Side-chain requirements of an antibody Fv directed at asparaginyl-tRNA synthetase 1

The target is bilaterian asparaginyl-tRNA synthetase 1, possibly a single domain of it: MSSEVIRGTAEMVLELYVSDREGNDATGDGTKEKPFKTGLKALMTVGKEPFPTIYVDSQKENERWDVISKSQMKNIKKMWHREQMKNDSREKKEAEDNLRREKNLEEAKKIIIKNDPSLPEPACERI

The starting binder is an antibody Fv: VH: EVKLEESGGGLVQPGGSMKLSCVASRFDIKNFYMNWVRQSPEKGLEWVAQIRISSSGYATHYAESVKGRFTISRDDSKSSVYLQMNNLRAEDTGIYYCTGSRFSNWGQGTLVTVSA VL: DIVMTQAAPSVPVTPGESVSISCRSSKSLLTGNGYDDLYWFLQRPGQSPQLLIYRGDDRYSGVPDRFSGSGSGTAFTLRISRVEAEDVGVYYCMQIYDSISTFGAGTKLELK

The two are predicted to dock like this:
């Protein structure tokens, strides 16, 4: 039963804290004591839906935290989706470029291998 | 309930000086930026100055129209914010409000009249 | 400084009707947190300003749902549905995007 710790850990994240005032995206961990600075960082850290409850700085000066508004959450989700689309597009392009480069290399190897055997032993120096 | 109360306004001649006070109750101001906002019939609402918190070294910011003449300060142990106003001009006439960093709580204001 | 423009100095309205008040900024107020640093205030006659809308479209606690904010970037609208007599006053937009905050000139709501 020890391998289920990873699943239990993911299900145990119920709340994340974001503070424009006190947060830090480089050093924060999303806890109340070390909040993230941006909602985008919080969503990127979770990585996929469903997202936990997000708390932000309260607009009331006598309260520290409040649940993120529906409007803010909608806007941050849009930013998160846009970042996911950028990443997917970059990965697809990199895969296509790598495939084209591999194909060109394989064709070059075939030409060299099928040519005259009297040629000097080729030195492979490509990276 | 949070309450801000301004005081220290009155009549002053051009070139004179005046110091405004703002006292907060049921609100620990030490972790919040504080602002002064003034109001006149001709200009409406005009932000005047902000003072930040200890972690920023109590950084201050001023509207260009008052820079060099006004000084904002705070005493967190007294839950108080101050505005020292020097070299006053007729254009400085108005109601001066104290408000927090989120602009959700405002005092009743104190009237400053600069008249020859 | 960011200039805030409320083109209409006053807007007449019949009670029960809806109105919209416009505000424009000289610079985008959209933050990296997905909201605009744009606030709306009402000042009733003889009273201090009161916050209605923060972050472009979030209603402050205790504000009736007939008040709503919309827009993003440089163009913003405050809508008041089913206007009541108590809604009379001056409406201001304000930006807090920069360290220097600035207000619009105000729009006075008048009953006809």
């Amino acid at each position: 039963m020890s391998s289920e710790v990873i699943r239990g850990t993911a299900e145990m994240v119920l709340e994340l804290y974001v503070s424009d005032r006190e947060g830090n995206d480089a050093t924060g961990d999303g806890t109340k004591e070390k909040p993230f600075k941006t909602g985008l960082k919080a969503l990127m850290t979770v990585g996929k839906e469903p997202f936990p409850t997000i708390y932000v700085d309260s607009q009331k000066e006598n309260e520290r935290w409040d649940v993120i508004s529906k409007s803010q959450m909608k806007n941050i989700k849009k930013m998160w989706h846009r970042e996911q689309m950028k990443n997917d597009s970059r990965e697809k392009k990199e895969a296509e470029d790598n495939l084209r480069r591999e194909k060109n290399l394989e064709e070059a190897k075939k030409i060299i291998i099928k040519n005259d055997p009297s040629l000097p032993e080729p030195a492979c120096e490509r990276i | 309930e949070v309450k801000l109360e301004e005081s220290g306004g009155g009549l002053v001649q051009p070139g004179g000086s005046m110091k405004l006070s703002c006292v907060a109750s049921r609100f620990d101001i030490k972790n919040f930026y504080m602002n002064w906002v003034r109001q006149s019939p001709e200009k409406g609402l005009e932000w005047v100055a902000q003072i930040r918190i200890s972690s920023s070294g109590y950084a201050t910011h001023y509207a260009e129209s008052v820079k060099g003449r006004f000084t904002i300060s705070r005493d967190d142990s007294k839950s108080s914010v101050y505005l020292q106003m020097n070299n006053l001009r007729a254009e400085d006439t108005g109601i001066y409000y104290c408000t927090g960093s989120r602009f959700s709580n405002w005092g009743q204001g104190t009237l400053v009249t600069v008249s020859a | 400084d960011i200039v805030m423009t409320q083109a209409a100095p006053s807007v007449p309205v019949t009670p029960g009707e809806s109105v919209s008040i416009s505000c424009r900024s000289s610079k985008s107020l959209l933050t990296g947190n997905g909201y605009d640093d744009l606030y709306w205030f009402l000042q009733r006659p003889g009273q201090s300003p009161q916050l209605l809308i923060y972050r472009g479209d979030d209603r402050y606690s205790g504000v009736p749902d007939r008040f709503s904010g919309s827009g993003s970037g440089t163009a913003f609208t405050l809508r008041i549905s089913r206007v009541e007599a108590e809604d009379v006053g001056v409406y201001y937009c304000m930006q807090i995007y920069d360290s220097i905050s600035t207000f619009g000139a105000g729009t006075k709501l008048e009953l006809k």

Binder residues carry the prefix H: or L: for the heavy or light chain, target residues carry none, and numbering is sequential along each chain. All structures and binding outcomes described here come from computation, and none has been measured.

The site spans a polar loop from Ser58 to Glu63, a helix bearing Ser71, Gln72 and Asn75, and the segment from Lys37 to Gly39. In the starting complex, the heavy chain meets the loop, mainly at Gln59 and Glu61. The light chain also gathers around Gln59, while its CDR-L1 and CDR-L2 loops form hydrogen bonds across the rest of the site. Each design is made from the best one so far, called the template, and compared with it.

The framework mutation L:Y54F leaves predicted affinity about the same. L:Tyr54 rests against Gln59, and phenylalanine keeps that contact, which suggests that the ring suffices in this setting. The template retains tyrosine.

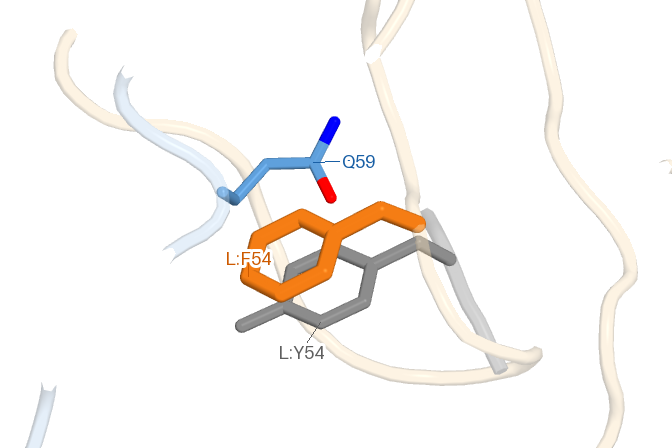
L:Y54F beside Gln59, with the old side chain in gray, the new one in orange and the target in blue. Each close-up shows one of several predicted models, with close polar atoms joined by dashes; a bond that most other predictions lack is treated as absent in the text.

With H:G100D, computed binding goes down. H:Gly100 in CDR-H3 only grazes Glu61, and the aspartate design cannot be placed reliably on the target. A carboxylate here may repel Glu61 or crowd a space that glycine leaves open.

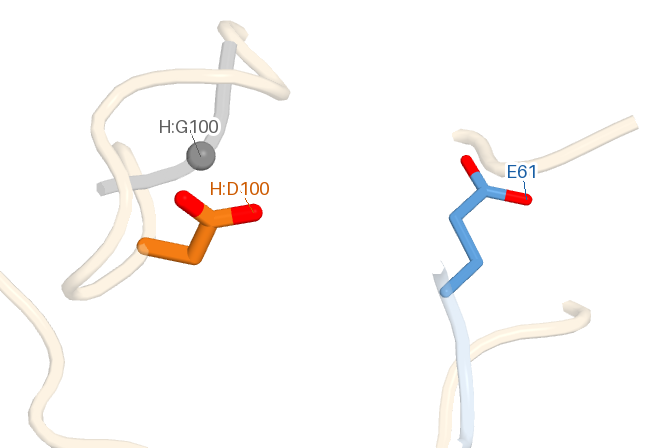
H:G100D shown with Glu61 of the target.

L:N33W is predicted to destabilize the complex severely. In CDR-L1, L:Asn33 hydrogen-bonds to the backbone of Lys37 and Gly39 and lies against Thr38, whereas the mutant has no well-defined binding mode. Tryptophan probably cannot reproduce the bonds of a compact amide that acts as both donor and acceptor, and its bulk may not fit.

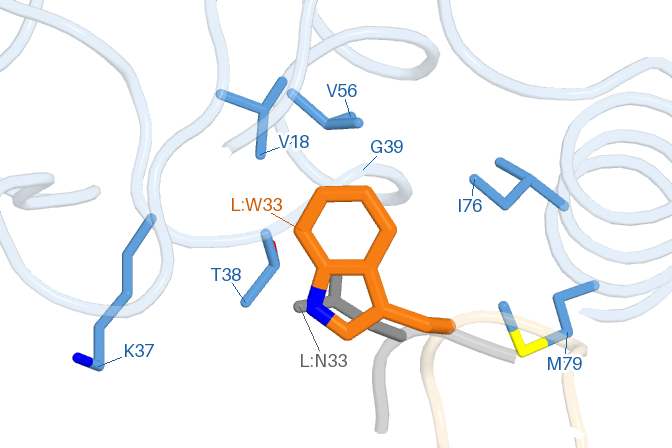
L:N33W among Lys37, Thr38, Gly39 and nearby target residues.

The design carrying L:D58S comes out behind in the prediction. L:Asp58 in CDR-L2 forms a hydrogen bond with Ser69, and with serine the position of the Fv becomes uncertain. Serine can also form hydrogen bonds, but it is uncharged and may be too short to reach this partner.

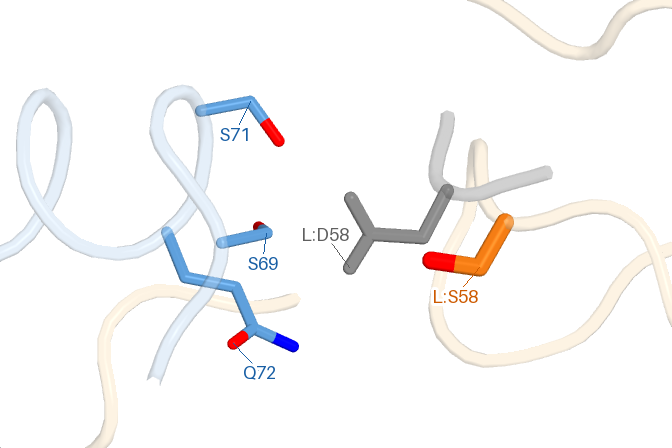
L:D58S near Ser69, Ser71 and Gln72.

For L:Y60S, predicted affinity is lower. The ring of L:Tyr60, also in CDR-L2, lies against Gln59 and Lys60, while the serine design yields no dependable structure. Both target residues have methylene stretches that a broad ring can cover, and serine probably offers too little surface.

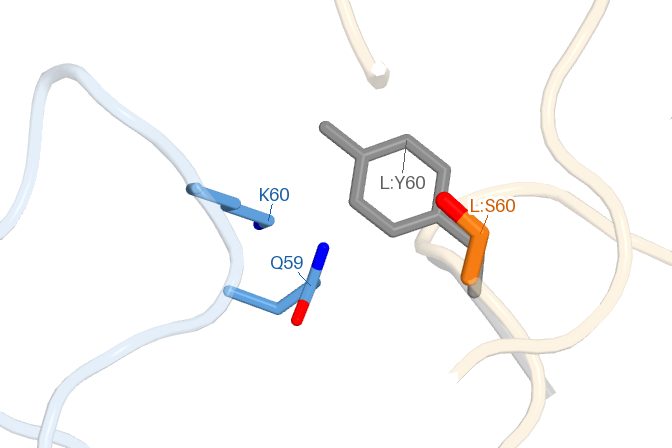
L:Y60S alongside Gln59 and Lys60.

With L:G34A, computed binding goes up. The backbone of L:Gly34 in CDR-L1 hydrogen-bonds to Asn75. Alanine preserves this bond and adds packing against Asn75 and Met79, so its methyl group appears to fill a small space on the helix surface. This design becomes the template.

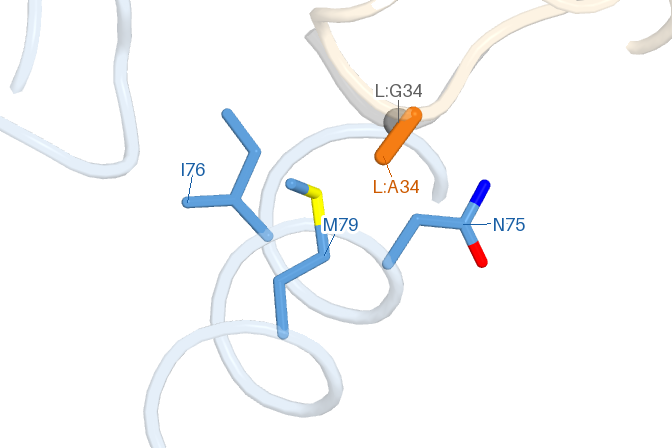
L:G34A facing Asn75, Ile76 and Met79.

At the same position, L:A34T makes predicted affinity much lower. Where alanine fits against Asn75 and Met79, threonine gives no trustworthy arrangement of the complex. Its branched side chain may be too wide, and it could bring a hydroxyl against the nonpolar Ile76 and Met79. Alanine is kept.

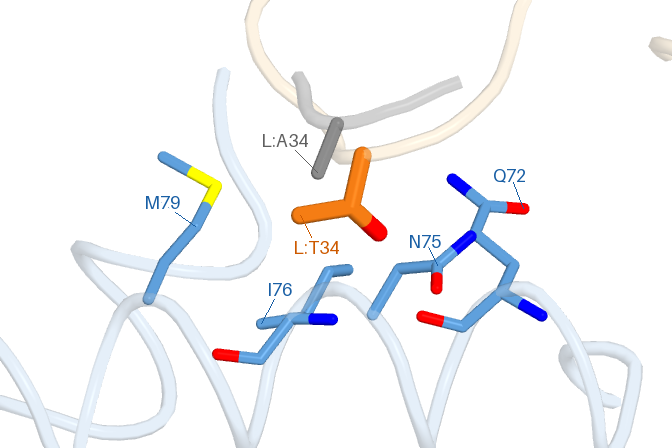
L:A34T with Gln72, Asn75, Ile76 and Met79.

Together, H:F32Y and H:R102K are predicted to stabilize the complex. In CDR-H1, H:Phe32 packs against Glu61, whereas tyrosine only brushes Glu61, Asn62 and Glu63. In CDR-H3, H:Arg102 lies against Gln59 and bonds through its backbone to Gln59 and Glu61. Lysine keeps the Gln59 contacts, gives up the Glu61 bond, and both touches Ser58 and hydrogen-bonds to its backbone. Elsewhere, the backbone of H:Arg26 gains a bond to Asn62, and that of H:Ser101 loses one to Glu61. Lysine's amino group may suit the carbonyls of this loop, but neither mutation is tested alone, so neither can take the credit. Both enter the template.

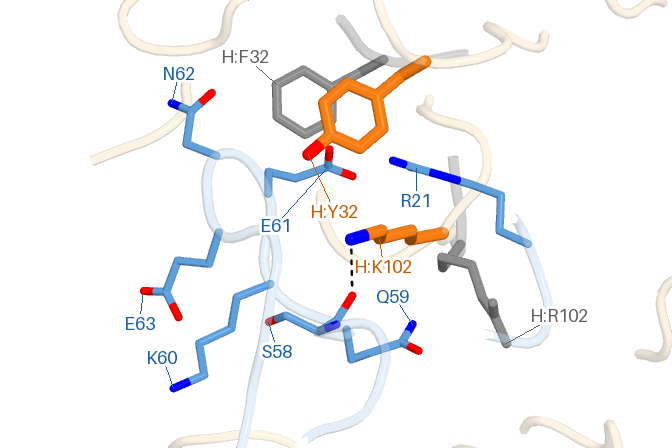
H:F32Y and H:R102K with Arg21 and the target loop from Ser58 to Glu63.

When L:Y54F is made in this template, computed binding goes down sharply. L:Tyr54 still rests against Gln59, but the phenylalanine design now lacks a reliable placement. The contacts do not explain the difference from the earlier neutral result. Tolerance of a mutation may therefore not carry over once other positions have changed.

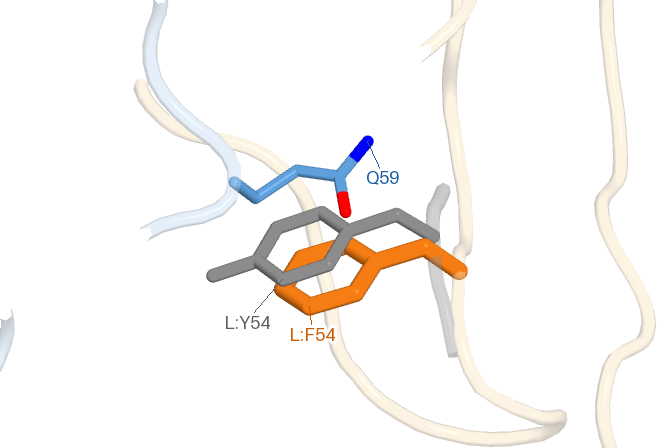
L:Y54F and Gln59 of the target.

The pair H:F27G and L:R55G comes out far behind in the prediction. In the template, H:Phe27 leans on Glu61 and L:Arg55 hydrogen-bonds to the backbone of the target's Asp57. The double mutant settles into no clear orientation. Glycine removes both side chains and may loosen CDR-H1 and CDR-L2, although the share of each mutation is unknown.

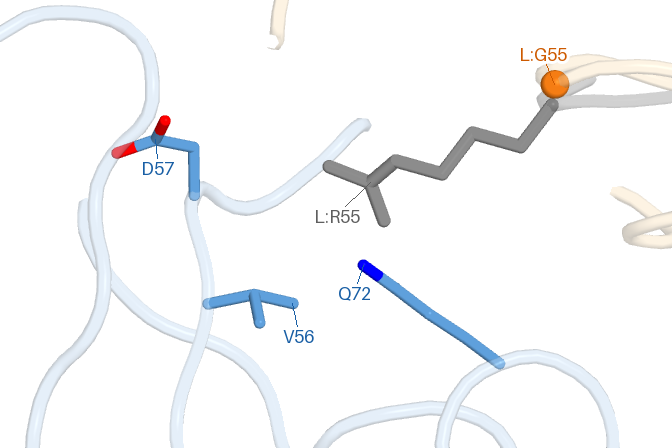
L:R55G near the target's Val56, Asp57 and Gln72.

Predicted affinity is much lower with H:D28T and L:D57H combined. H:Asp28 has only a glancing contact with Asn62, while L:Asp57 hydrogen-bonds to Ser71, and neither replacement keeps a consistent contact. Loss of the Ser71 bond is a plausible cause, but the two effects cannot be separated.

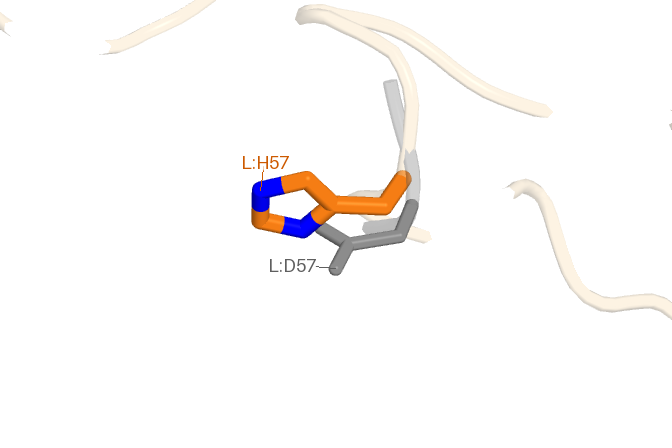
A close view of L:D57H.

L:S101L, in CDR-L3, is predicted to destabilize the complex markedly. Neither serine nor leucine steadily touches the target, yet the heavy-chain contacts change. H:Tyr32 gains a hydrogen bond to Glu61 and H:Tyr33 engages Arg21. Meanwhile, H:Arg26 loses its bond to Asn62, H:Phe27 its packing with Glu61, and H:Ser104 its bond to the Gln59 backbone. The effect seems indirect, perhaps arising because the larger side chain alters how the binder's loops sit together.

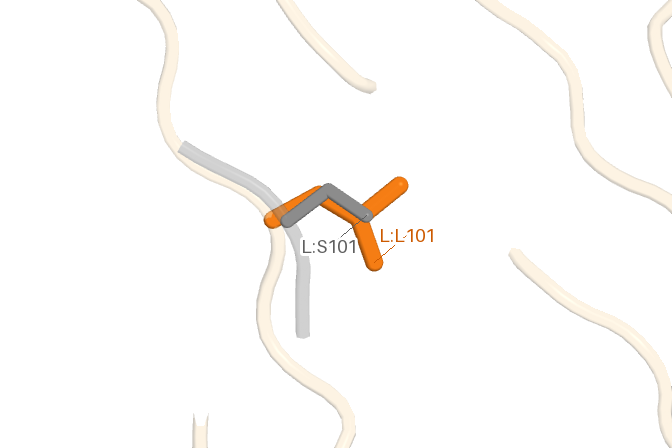
A close view of L:S101L.

With L:A34V, computed binding goes down. Valine contacts Ile76 in place of alanine's packing and backbone bond with Asn75, and the Fv shifts. L:Leu30 reaches Asn75 and Met79, and L:Gly32 forms a backbone bond with Gly39, but L:Asn33 loses the hydrogen bonds it makes in the template to Asp20, Lys37 and Gly39. Taken with the threonine result, this suggests room for a methyl group but not for a branched side chain, whether polar or nonpolar.

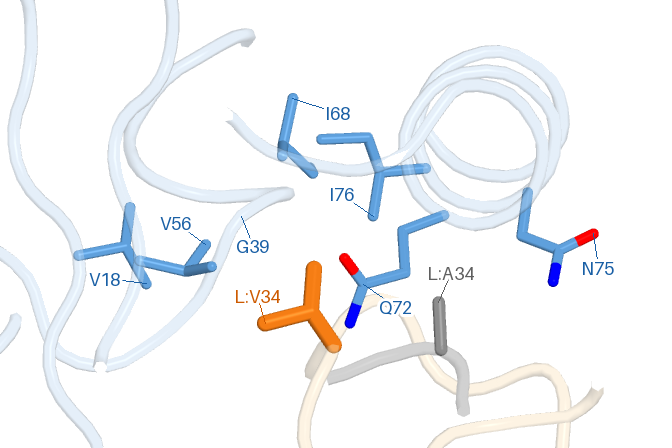
L:A34V among target residues including Gly39, Gln72, Asn75 and Ile76.

The design combining H:F27R and L:D57K has lower predicted affinity. H:Arg27 replaces ring packing with a salt bridge to Glu61, while L:Lys57 loses the Ser71 bond and finds no lasting partner. The Fv moves, gaining contacts with Arg21, Met79 and Gly39 but losing the bond from H:Arg26 to Asn62 and the hold of H:Lys102 on Gln59. Either mutation could be responsible, and a new salt bridge evidently does not guarantee a net gain.

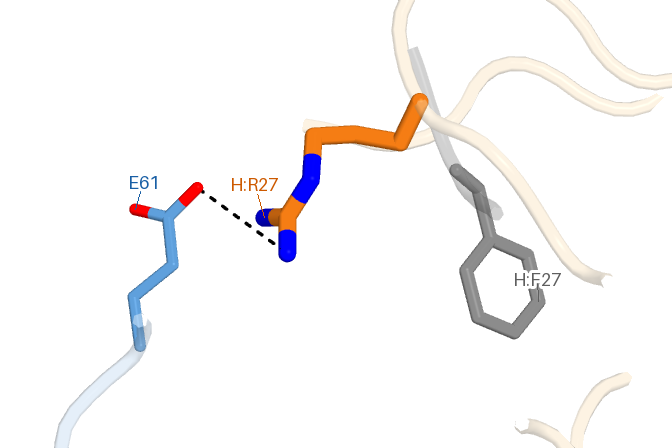
H:F27R beside Glu61.

L:G32I comes out ahead in the prediction. L:Gly32 in CDR-L1 scarcely reaches Thr38, whereas isoleucine packs against it. The gain probably reflects added nonpolar contact with the threonine, at a position that has room for branching. The mutation joins the template.

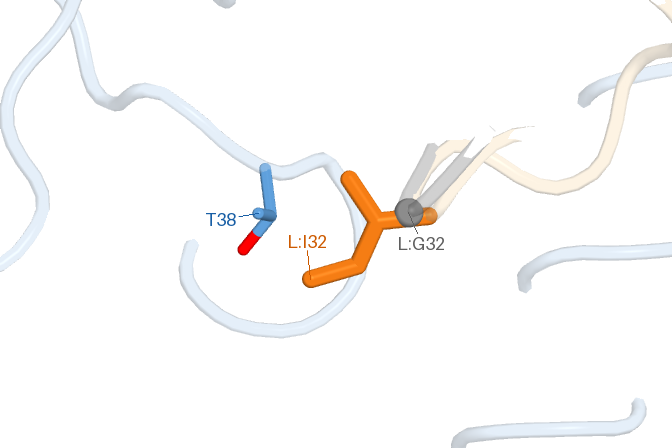
L:G32I next to Thr38.

L:Y60L is predicted to destabilize the complex. Tyrosine covers Gln59 and Lys60, but leucine only skims Gln59, and H:Asn105 also loses its packing against Glu61. Since serine and leucine both fall short, the position seems to need the reach and flat face of the ring, which hydrophobicity alone does not supply.

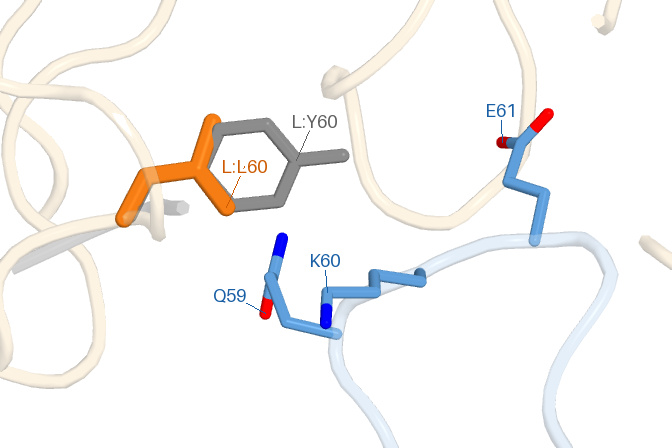
L:Y60L with Gln59, Lys60 and Glu61.

The best design overall carries H:F32Y, H:R102K, L:G32I and L:G34A: VH: EVKLEESGGGLVQPGGSMKLSCVASRFDIKNYYMNWVRQSPEKGLEWVAQIRISSSGYATHYAESVKGRFTISRDDSKSSVYLQMNNLRAEDTGIYYCTGSKFSNWGQGTLVTVSA VL: DIVMTQAAPSVPVTPGESVSISCRSSKSLLTINAYDDLYWFLQRPGQSPQLLIYRGDDRYSGVPDRFSGSGSGTAFTLRISRVEAEDVGVYYCMQIYDSISTFGAGTKLELK

Its predicted affinity is much higher than that of the starting Fv, and its interface is modelled with moderate confidence.

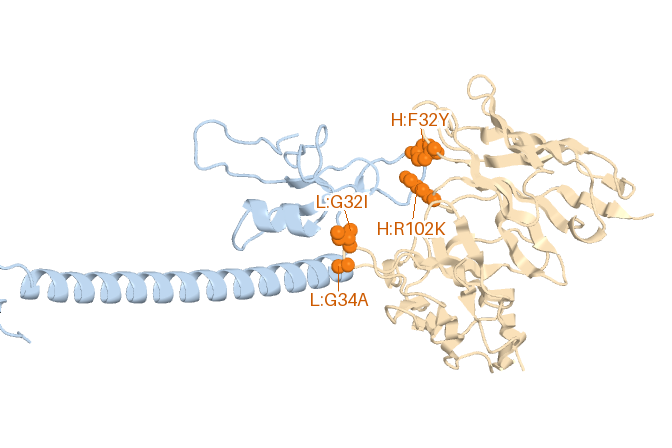
The whole final complex, with the target in pale blue, the binder in pale orange and side chains that differ from the start as orange spheres.

Against this target, the predictions favor a binder that encloses Gln59 and Glu61 and hydrogen-bonds to the surrounding backbone. L:Tyr54, L:Tyr60 and L:Leu51 pack around Gln59, and both tyrosines are best retained. H:Phe27 lies against Glu61, H:Ser104 bonds to Gln59, and H:Lys102, favored jointly with H:Tyr32, bonds to the backbone of Ser58, Lys60 and Glu63. Across the rest of the site, they favor short polar side chains: L:Asn33 for Asp20, Lys37 and Gly39, L:Asp58 for Ser69 and, on the evidence of paired mutations, L:Asp57 for Ser71.

Added nonpolar surface is predicted to help where it matches the available space, as with L:Ile32 against Thr38 and the smaller L:Ala34 against Asn75. The predictions disfavor branching in place of L:Ala34, a bulky ring in place of L:Asn33, an acid in place of H:Gly100, and removal of the H:Phe27 and L:Arg55 side chains together. They also disfavor leucine in place of L:Ser101, even though that position makes no steady contact with the target.